# Mutating a nanobody against a DUF7448 domain-containing protein

Target, a DUF7448 domain-containing protein (possibly one domain of it): MINYGTKEQLKEQLLYKRIIKWAGDCLELEDGTIVTIEESEQDCCASAGGEFKDVKLDAVITDVEFGELEVVEGDEDFGEYSMRNTVTLYHNQNPIAIADCEADAGNGGYYYSVCSLVIKNVHYKVVEA

Starting nanobody: QWQLVESGGGLVQAGGSLRLSCTASGFTLSSYRVGWYRQTAGNEREWVAFIFYDDMIVYADSVKGRFTISRDNAKNTVYLQMNSLKPEDTAVYYCAAKEYGKRRTSWGQGTPVTVSS

Structure prediction before any mutation:
């Protein structure tokens, strides 16, 4: 069973730490904390995932905000859509990392998937479809 | 045909070592994030170690200092050297590769590791 955490627990793991390395779907913070973007759940042909974008090293994380759920255009004739959301890490009012996450519900929209940020095996849902 | 093949699993006594290998055929791993995951009965799969295309390496806290991931691009292979093994390391170990910029992960079939006390 997946251990899902709260947004407040996610903030506790991230706030007041600097991002010192990153690649693709992974950040490393100054205290050794590893943040990944993972497919927490999937069924059949559905998939979920994401990457970090616009990462600025050595800036202190002072806020974490979830974006708004967004339907991403797909093949309307076959009922294929993805859901997208973001988690933005800020230094003051400046974004310093964006987790760009997406999930789909597979063929015909009958299945589902979940994309999360993962820290120390705790999953923080970002988007599901 | 694309595939990932794991090898090197088996039965080992606590305190012992094993080296797992993950070899790709049909594609070149050098542009992929490659990782090891493990799964115990009744639990969800958890990541263990990643090596990225620029050789950034990360480990889960539970294995840091005991496990080492490495890549040999000439052999199209990623290794997981597991030292100081404990019974709680008992799991099926999976190799997984994710291409840069892609969402979907390609999985191997898994290799069982049993650490006896």
């Amino acid at each position: 069973m997946i251990n899902y955490g709260t947004k407040e627990q996610l903030k506790e793991q991230l706030l007041y730490k600097r991002i010192i390395k990153w690649a693709g779907d992974c950040l490393e913070l100054e205290d050794g904390t590893i943040v990944t973007i993972e497919e927490s759940e999937q069924d059949c042909c559905a998939s979920a995932g994401g990457e970090f974008k616009d990462v600025k090293l050595d800036a202190v994380i002072t806020d974490v905000e979830f974006g708004e759920l967004e339907v991403v255009e797909g093949d309307e004739d076959f009922g294929e859509y993805s859901m997208r959301n973001t988690v933005t890490l800020y230094h003051n009012q400046n974004p310093i990392a964006i987790a760009d996450c997406e999930a789909d519900a597979g063929n015909g929209g009958y299945y589902y998937s979940v994309c999360s940020l993962v820290i120390k095996n705790v999953h923080y849902k970002v988007v599901e479809a | 045909q694309w595939q990932l093949v794991e090898s090197g699993g088996g039965l080992v006594q606590a305190g012992g070592s094993l080296r797992l290998s993950c070899t790709a055929s049909g594609f070149t791993l050098s542009s992929y994030r490659v990782g090891w995951y493990r799964q115990t009965a009744g639990n969800e799969r958890e990541w263990v170690a990643f090596i990225f295309y620029d050789d950034m390496i990360v480990y889960a806290d539970s294995v840091k200092g005991r496990f080492t991931i490495s890549r040999d691009n000439a052999k199209n292979t990623v290794y997981l050297q597991m030292n100081s093994l404990k019974p709680e390391d008992t799991a099926v170990y999976y190799c997984a590769a994710k291409e840069y910029g892609k969402r979907r992960t390609s999985w191997g079939q898994g290799t069982p590791v049993t650490v006896s006390s």

The site lay mostly on the target's β-strands. In the starting model, the binder's CDR2 and framework residue Trp47 covered a patch formed by target Lys21 to Ala23, Cys26, Ile34 and Thr36. Binder Arg33 and Lys98 both paired with target Asp25. CDR3 ran along target Ser47 to Glu51 and reached the acidic Glu102 and Asp104.

Every structure and every verdict on binding came from a computed model of the interface, not from measurement. Each candidate was made from the best design so far and compared with it.

## 1. Val58→Tyr

Val58→Tyr, in CDR2, was predicted to impair binding severely. Valine had rested against target Cys26 and Ile34, whereas the tyrosine variant could not be placed reliably on the target. A large phenol ring may have fitted poorly where a compact hydrophobic side chain had sat.

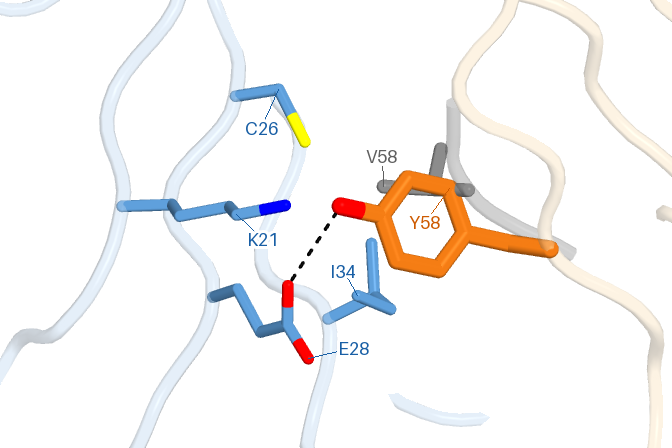
Binder Val58→Tyr near target Lys21, Cys26, Glu28 and Ile34, with the old side chain gray, the new one orange and target residues blue. Here and below, any dashes link polar atoms that lie close in one sampled model; the text follows the consensus of the predictions, so the two can differ.

## 2. Ile57→Thr

The CDR2 mutation Ile57→Thr was predicted to be damaging. Ile57 had made no consistent contact with the target, and the mutant's binding geometry was uncertain, so the contacts did not explain the result.

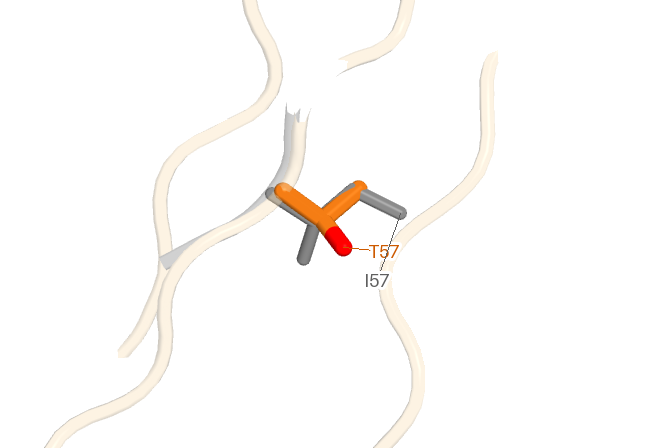
Binder Ile57→Thr, with no target residue close enough to be drawn.

## 3. Met56→Ile

A large loss of binding was predicted for Met56→Ile in CDR2. Methionine had lain across target Lys21, Trp22 and Ala23, and no dependable complex emerged with isoleucine. Both are hydrophobic, but isoleucine is shorter and branches next to the backbone, so it may have lacked the reach to cover this strand.

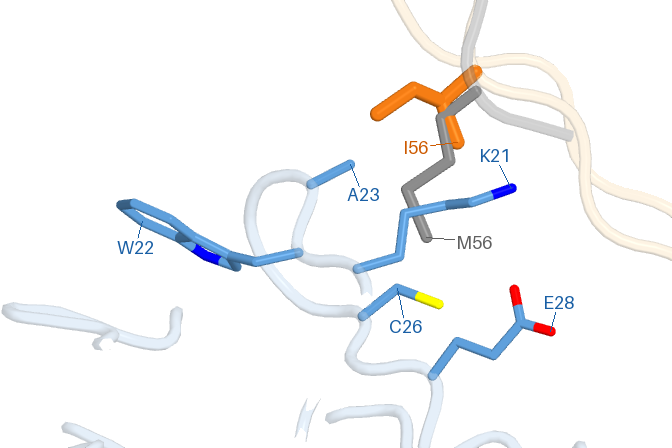
Binder Met56→Ile beside target Lys21, Trp22, Ala23, Cys26 and Glu28.

## 4. Thr105→Leu

Thr105→Leu, in CDR3, was predicted to be highly damaging. The threonine had no lasting target contact, and the mutant's position was unresolved. An effect on loop shape was possible, but no lost contact accounted for the outcome.

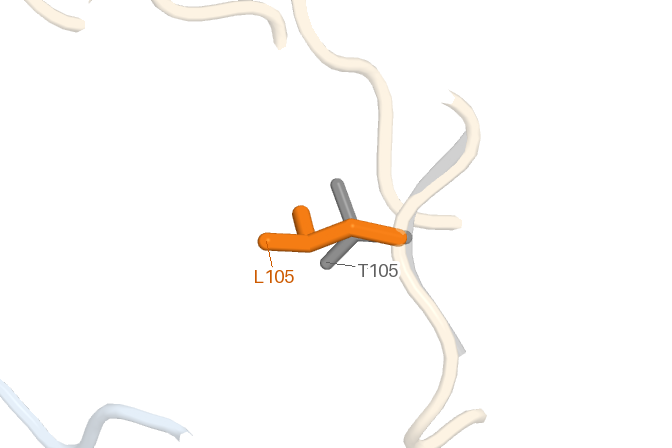
Binder Thr105→Leu, with no target residue near enough to show.

## 5. Tyr53→Leu, Asp54→Glu and Arg103→Pro

Together, Tyr53→Leu and Asp54→Glu in CDR2 and Arg103→Pro in CDR3 were predicted to impair binding greatly. Tyr53 and Asp54 had only grazed target Gly24 and Ala23, respectively. Arg103 had hydrogen-bonded to target Ser47, lain over Ala48 and Gly49, and formed salt bridges with Glu102 and Asp104.

The candidate gave no trustworthy complex. Proline removes the charge and constrains the backbone, but its effect could not be separated from those of the other mutations.

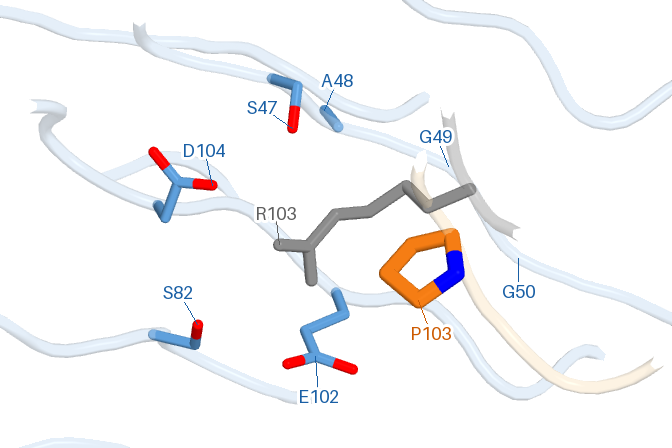
Binder Arg103→Pro near target Ser47 to Gly50, Glu102 and Asp104.

## 6. Phe52→Leu, Tyr59→Arg and Arg103→Lys

The combination of Phe52→Leu, Tyr59→Arg and Arg103→Lys was predicted to be very damaging. In CDR2, Phe52 had covered target Ala23 and Cys26, while Tyr59 had brushed Ile34. Lysine kept the positive charge with which CDR3's Arg103 had engaged target Glu102 and Asp104, yet the binder found no well-defined placement. No single mutation could be blamed from this candidate.

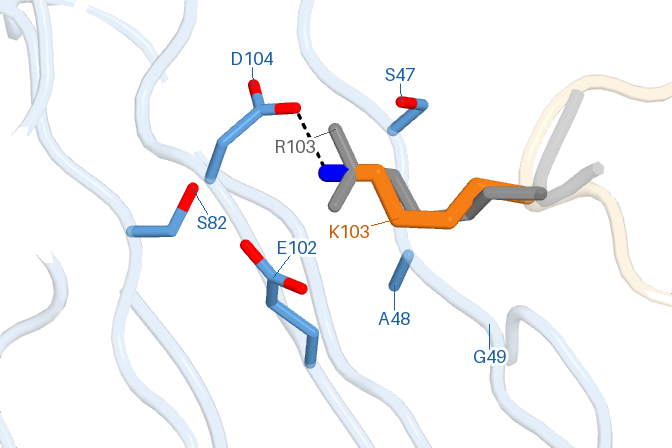
Binder Arg103→Lys near target Ser47 to Gly49, Glu102 and Asp104.

## 7. Gly101→Asn

Gly101→Asn was predicted to impair binding. This CDR3 glycine had hydrogen-bonded through its backbone to target Glu51, and the mutant model was too uncertain to show whether that bond survived. Glycine's flexibility may have helped the loop present its backbone to the target.

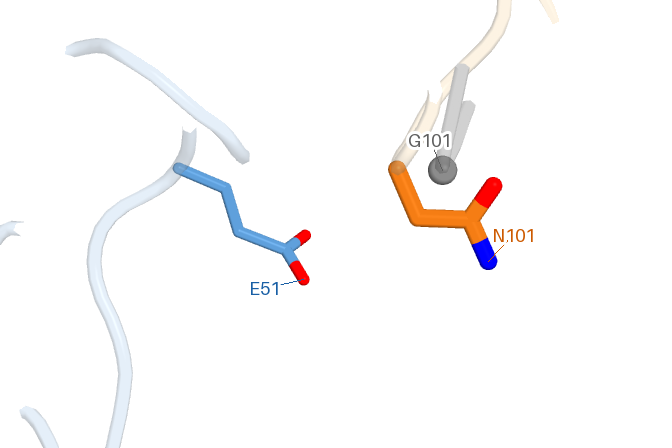
Binder Gly101→Asn beside target Glu51.

## 8. Lys98→Ala

With Lys98→Ala in CDR3, predicted binding fell sharply. Lysine had formed a salt bridge with target Asp25 and a hydrogen bond to the backbone of Gly50, linking two parts of the site. Alanine's methyl group can do neither, which plausibly explained why no reliable complex was obtained.

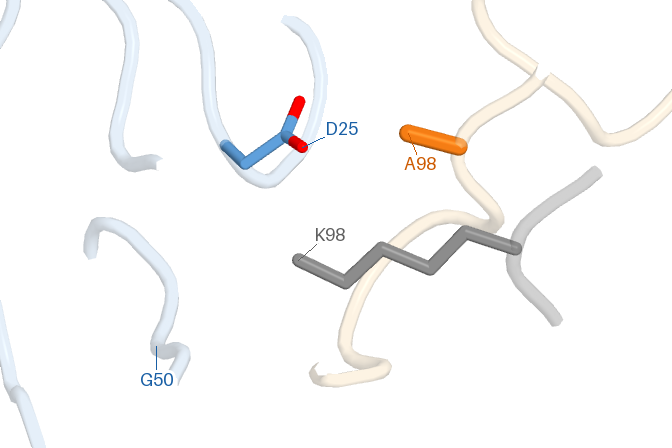
Binder Lys98→Ala with target Asp25 and Gly50.

## 9. Met56→Tyr

Met56→Tyr was predicted to be tolerated, leaving binding about the same. Tyrosine kept the contacts with target Lys21 and Ala23, lost the one with Trp22 and added a hydrogen bond to Glu28. The gain and loss may have roughly cancelled. The starting nanobody remained the best design so far.

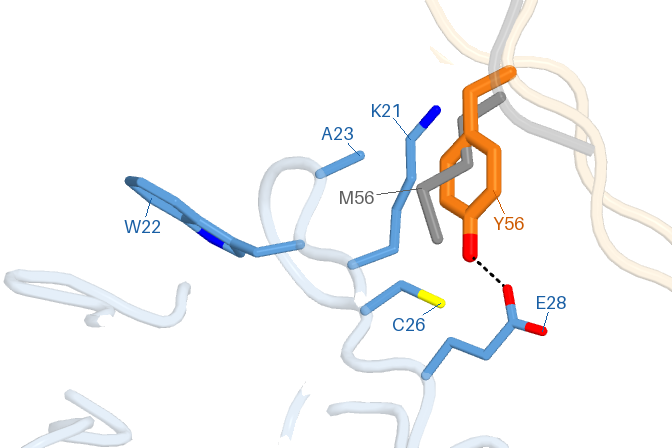
Binder Met56→Tyr beside target Lys21, Trp22, Ala23, Cys26 and Glu28.

## 10. Phe52→Leu

On its own, Phe52→Leu was predicted to impair binding heavily. The phenyl ring had sat against target Ala23 and Cys26, and the leucine variant had no dependable orientation. In this sequence, a smaller, nonplanar side chain apparently could not stand in for the ring.

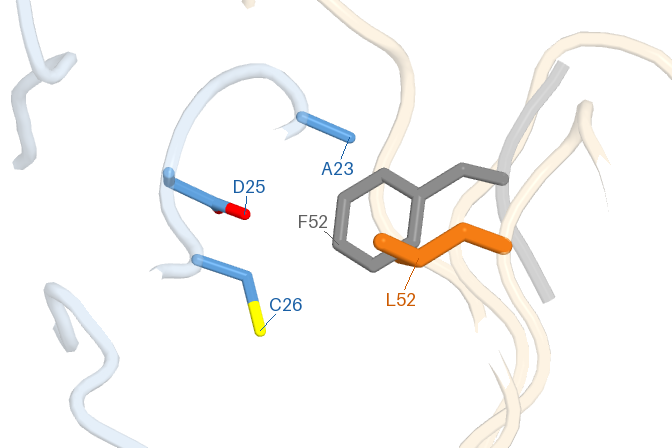
Binder Phe52→Leu near target Ala23, Asp25 and Cys26.

## 11. Gly101→Lys, Arg103→Met and Arg104→Gln

The CDR3 mutations Gly101→Lys, Arg103→Met and Arg104→Gln were jointly predicted to be severely damaging. Gly101 had bonded to target Glu51, and Arg103 had paired with Glu102 and Asp104. Arg104 had touched target Ser47 and hydrogen-bonded to the backbone of Cys45.

The new contacts could not be established. Removing both arginines near an acidic surface may have mattered, as may losing the glycine, but these effects were not separated.

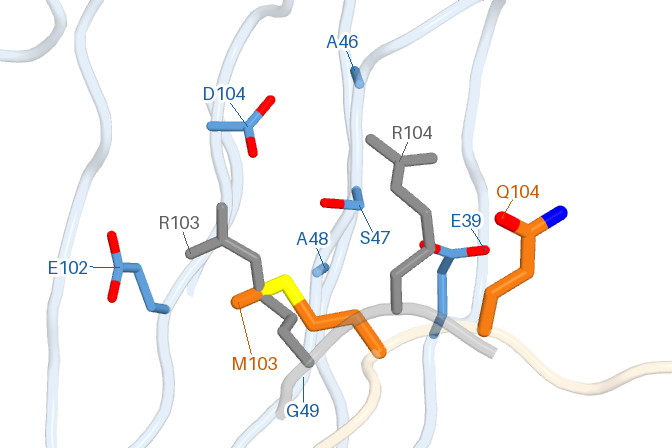
Binder Arg103→Met and Arg104→Gln near target Glu39, Ala46 to Gly49, Glu102 and Asp104.

## 12. Met56→Trp

Met56→Trp was predicted to improve binding and was carried forward. Tryptophan retained methionine's contacts with target Lys21, Trp22 and Ala23 and extended them to Cys26 and Glu28. Elsewhere, binder Arg103 gained contact with target Phe78, while binder Val58 lost contact with target Cys26.

The broad indole ring probably covered more of these neighbouring strands. That reading fitted the series at position 56, where short, branched isoleucine did poorly and tyrosine matched methionine.

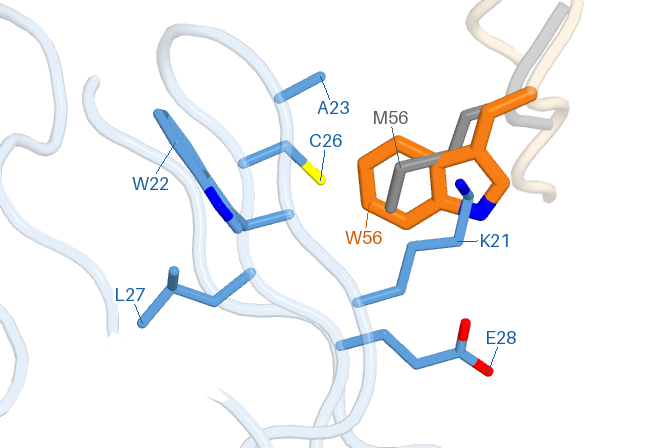
Binder Met56→Trp beside target Lys21 to Ala23 and Cys26 to Glu28.

## 13. Arg33→Asn

Made in the Trp56 design, the CDR1 mutation Arg33→Asn was predicted to be strongly damaging. Arginine had formed a salt bridge with target Asp25, and without it the binder's placement was uncertain. Asparagine is neutral and much shorter, so it probably could not replace that pairing.

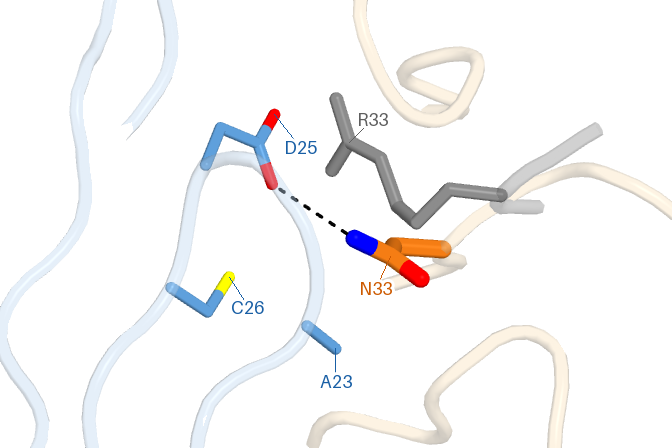
Binder Arg33→Asn near target Ala23, Asp25 and Cys26.

## 14. Arg103→Leu

Arg103→Leu was predicted to be advantageous, and it joined Trp56 in the best design so far. In the preceding best model, Arg103 had lain against target Gly49, Gly50, Phe78 and Glu102, with a salt bridge to Glu102. Leucine still touched Gly49, Gly50 and Glu102 but gave up Phe78 and the charge pairing.

A positive charge was therefore dispensable here. Glycines leave a strand's backbone exposed, and a shorter side chain may have settled against it more easily. The earlier proline, lysine and methionine substitutions had all come with other mutations, so they offered no clean comparison.

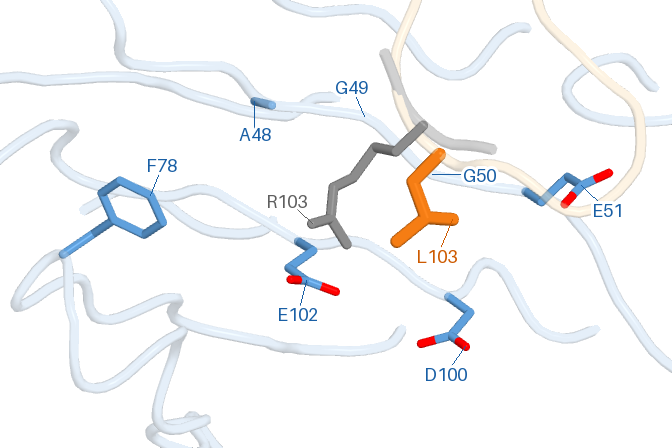
Binder Arg103→Leu near target Ala48 to Glu51, Phe78 and Glu102.

## 15. Phe52→Leu

In the design carrying Trp56 and Leu103, Phe52→Leu was predicted to impair binding markedly. Leucine touched target Ala23 and Cys26, just as phenylalanine had. Binder Asp54 lost a salt bridge that it had by then formed with target Lys21, and binder Arg33 gained one with target Glu38. These modest changes did not readily explain so large a drop.

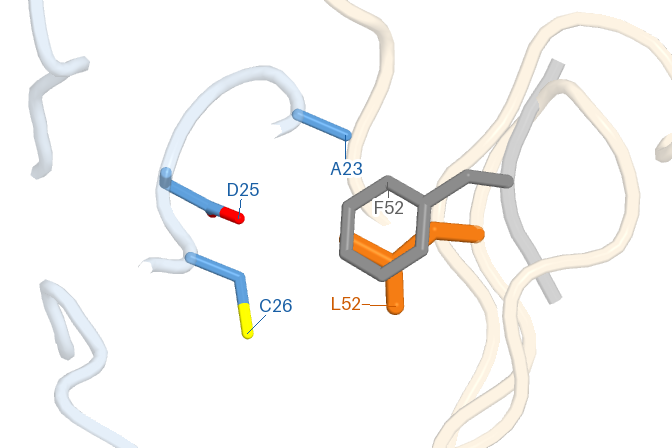
Binder Phe52→Leu beside target Ala23, Asp25 and Cys26.

## 16. Phe52→Val, Val58→Tyr and Tyr100→Arg

Much weaker binding was predicted when Phe52→Val, Val58→Tyr and Tyr100→Arg were combined. Val52 scarcely reached target Ala23 and Cys26. Tyr58 kept the contact with target Ile34 and added packing and a hydrogen bond with Glu28. In CDR3, Arg100 only skimmed target Glu51, as tyrosine had.

The binder also shifted. Its Trp47 left target Ile34 and made a backbone hydrogen bond to target Asn121, which lost its bond to binder Glu46. Binder Arg33 gained contacts with target Cys26 and Glu38, while binder Asp54 lost its salt bridge to target Lys21. The new interactions apparently did not make up for the disturbed hydrophobic packing, though each mutation's share was unknown.

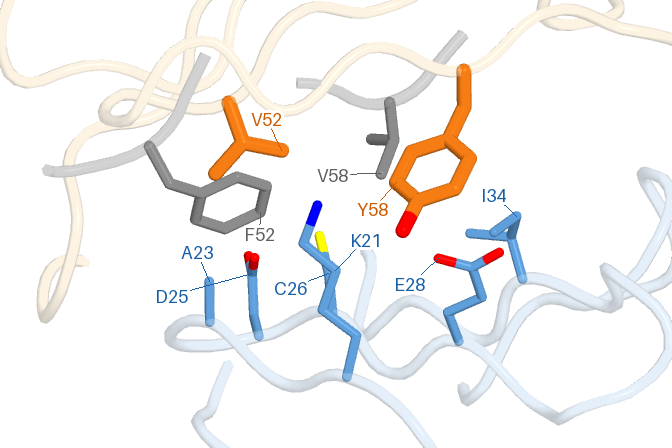
Binder Val58→Tyr and Phe52→Val near target Ala23, Cys26, Glu28 and Ile34.

## 17. Phe52→Leu, Tyr53→Arg and Leu103→Thr

Together, Phe52→Leu, Tyr53→Arg and Leu103→Thr were predicted to improve binding, and all three were carried forward. Leu52 maintained the contacts with target Ala23 and Cys26. Arg53 rested on target Ala23, whereas tyrosine had only grazed Gly24. Thr103 gave up target Gly49 and Glu102 but stayed against Gly50, now with a hydrogen bond between the two backbones.

Binder Phe50 gained contact with target Cys26, and binder Trp56 reached target Leu27 and hydrogen-bonded to Glu28. The salt bridge from binder Asp54 to target Lys21 was lost.

Threonine favors extended backbone conformations, which may have suited pairing with the target strand. Since Phe52→Leu alone had been damaging in the same background, its companions presumably offset or altered its effect, but neither could be credited individually.

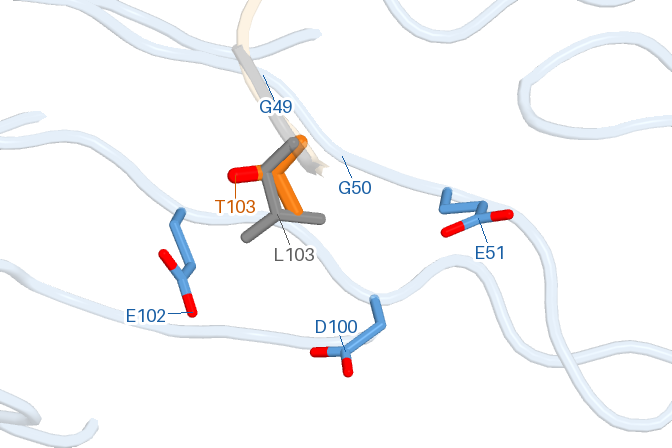
Binder Leu103→Thr near target Gly49, Gly50, Glu51, Asp100 and Glu102.

## 18. Tyr100→Arg

Tyr100→Arg was predicted to be damaging and was not kept. In the best design so far, Tyr100 had come to lie against target Ala23 and Gly24, whereas arginine made no persistent contact. Binder Phe50 lost target Cys26, and binder Gly101 lost its hydrogen bond to target Glu51, although binder Arg53 gained one to the backbone of target Trp22. A flat ring probably suited these small target residues better than a flexible, charged chain, and it may also have steadied CDR3.

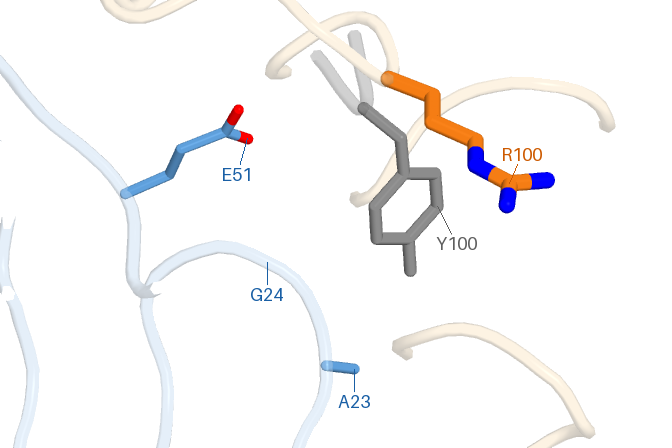
Binder Tyr100→Arg near target Ala23, Gly24 and Glu51.

## The resulting design

Candidate 17 was the best overall, with this sequence: QWQLVESGGGLVQAGGSLRLSCTASGFTLSSYRVGWYRQTAGNEREWVAFILRDDWIVYADSVKGRFTISRDNAKNTVYLQMNSLKPEDTAVYYCAAKEYGKTRTSWGQGTPVTVSS

It differed from the start by Phe52→Leu, Tyr53→Arg, Met56→Trp and Arg103→Thr. It was predicted to bind far better than the starting nanobody, and its interface was modelled with confidence.

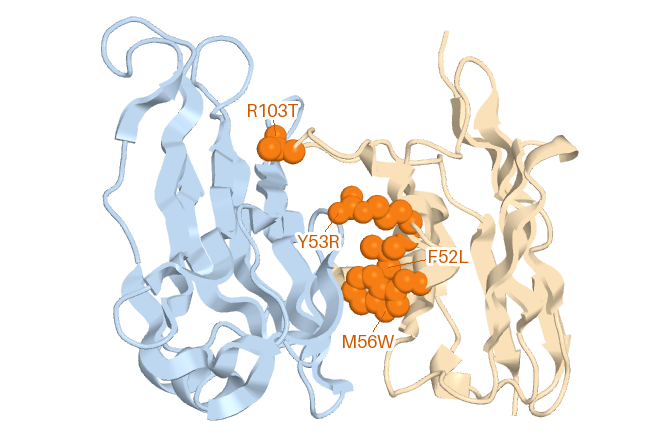
The whole final complex, with the target pale blue, the binder pale orange and the side chains that differ from the start as orange spheres.

## What the target wanted from a binder

The predictions favored hydrophobic coverage of the strands around target Ala23, Cys26 and Ile34. Binder position 56 did best with a broad tryptophan, position 58 with compact valine rather than tyrosine, and position 100 with tyrosine rather than arginine. Binder Trp47 and Phe50 completed this surface but were never varied. Leucine at 52 was favored only alongside Arg53 and Thr103, and as a lone change it was far inferior to phenylalanine.

They also favored long, positive side chains at binder positions 33 and 98, both paired with target Asp25. Along target Gly50 and Glu51, they favored backbone hydrogen bonding, with glycine at binder 101 and threonine at 103, where leucine had also outperformed arginine. In the final model, binder Arg104 supplied the salt bridges to target Glu102 and Asp104, and framework Tyr37, Gly42 and Glu46 hydrogen-bonded to target Glu38, Met1 and Asn121, respectively. None of those four binder positions was tested alone.

The predictions argued against removing either partner of target Asp25, putting β-branched isoleucine at binder 56 or replacing binder Gly101. They also cautioned against assuming that residues without steady contacts were free to change, since mutations at binder Ile57 and Thr105 both weakened predicted binding.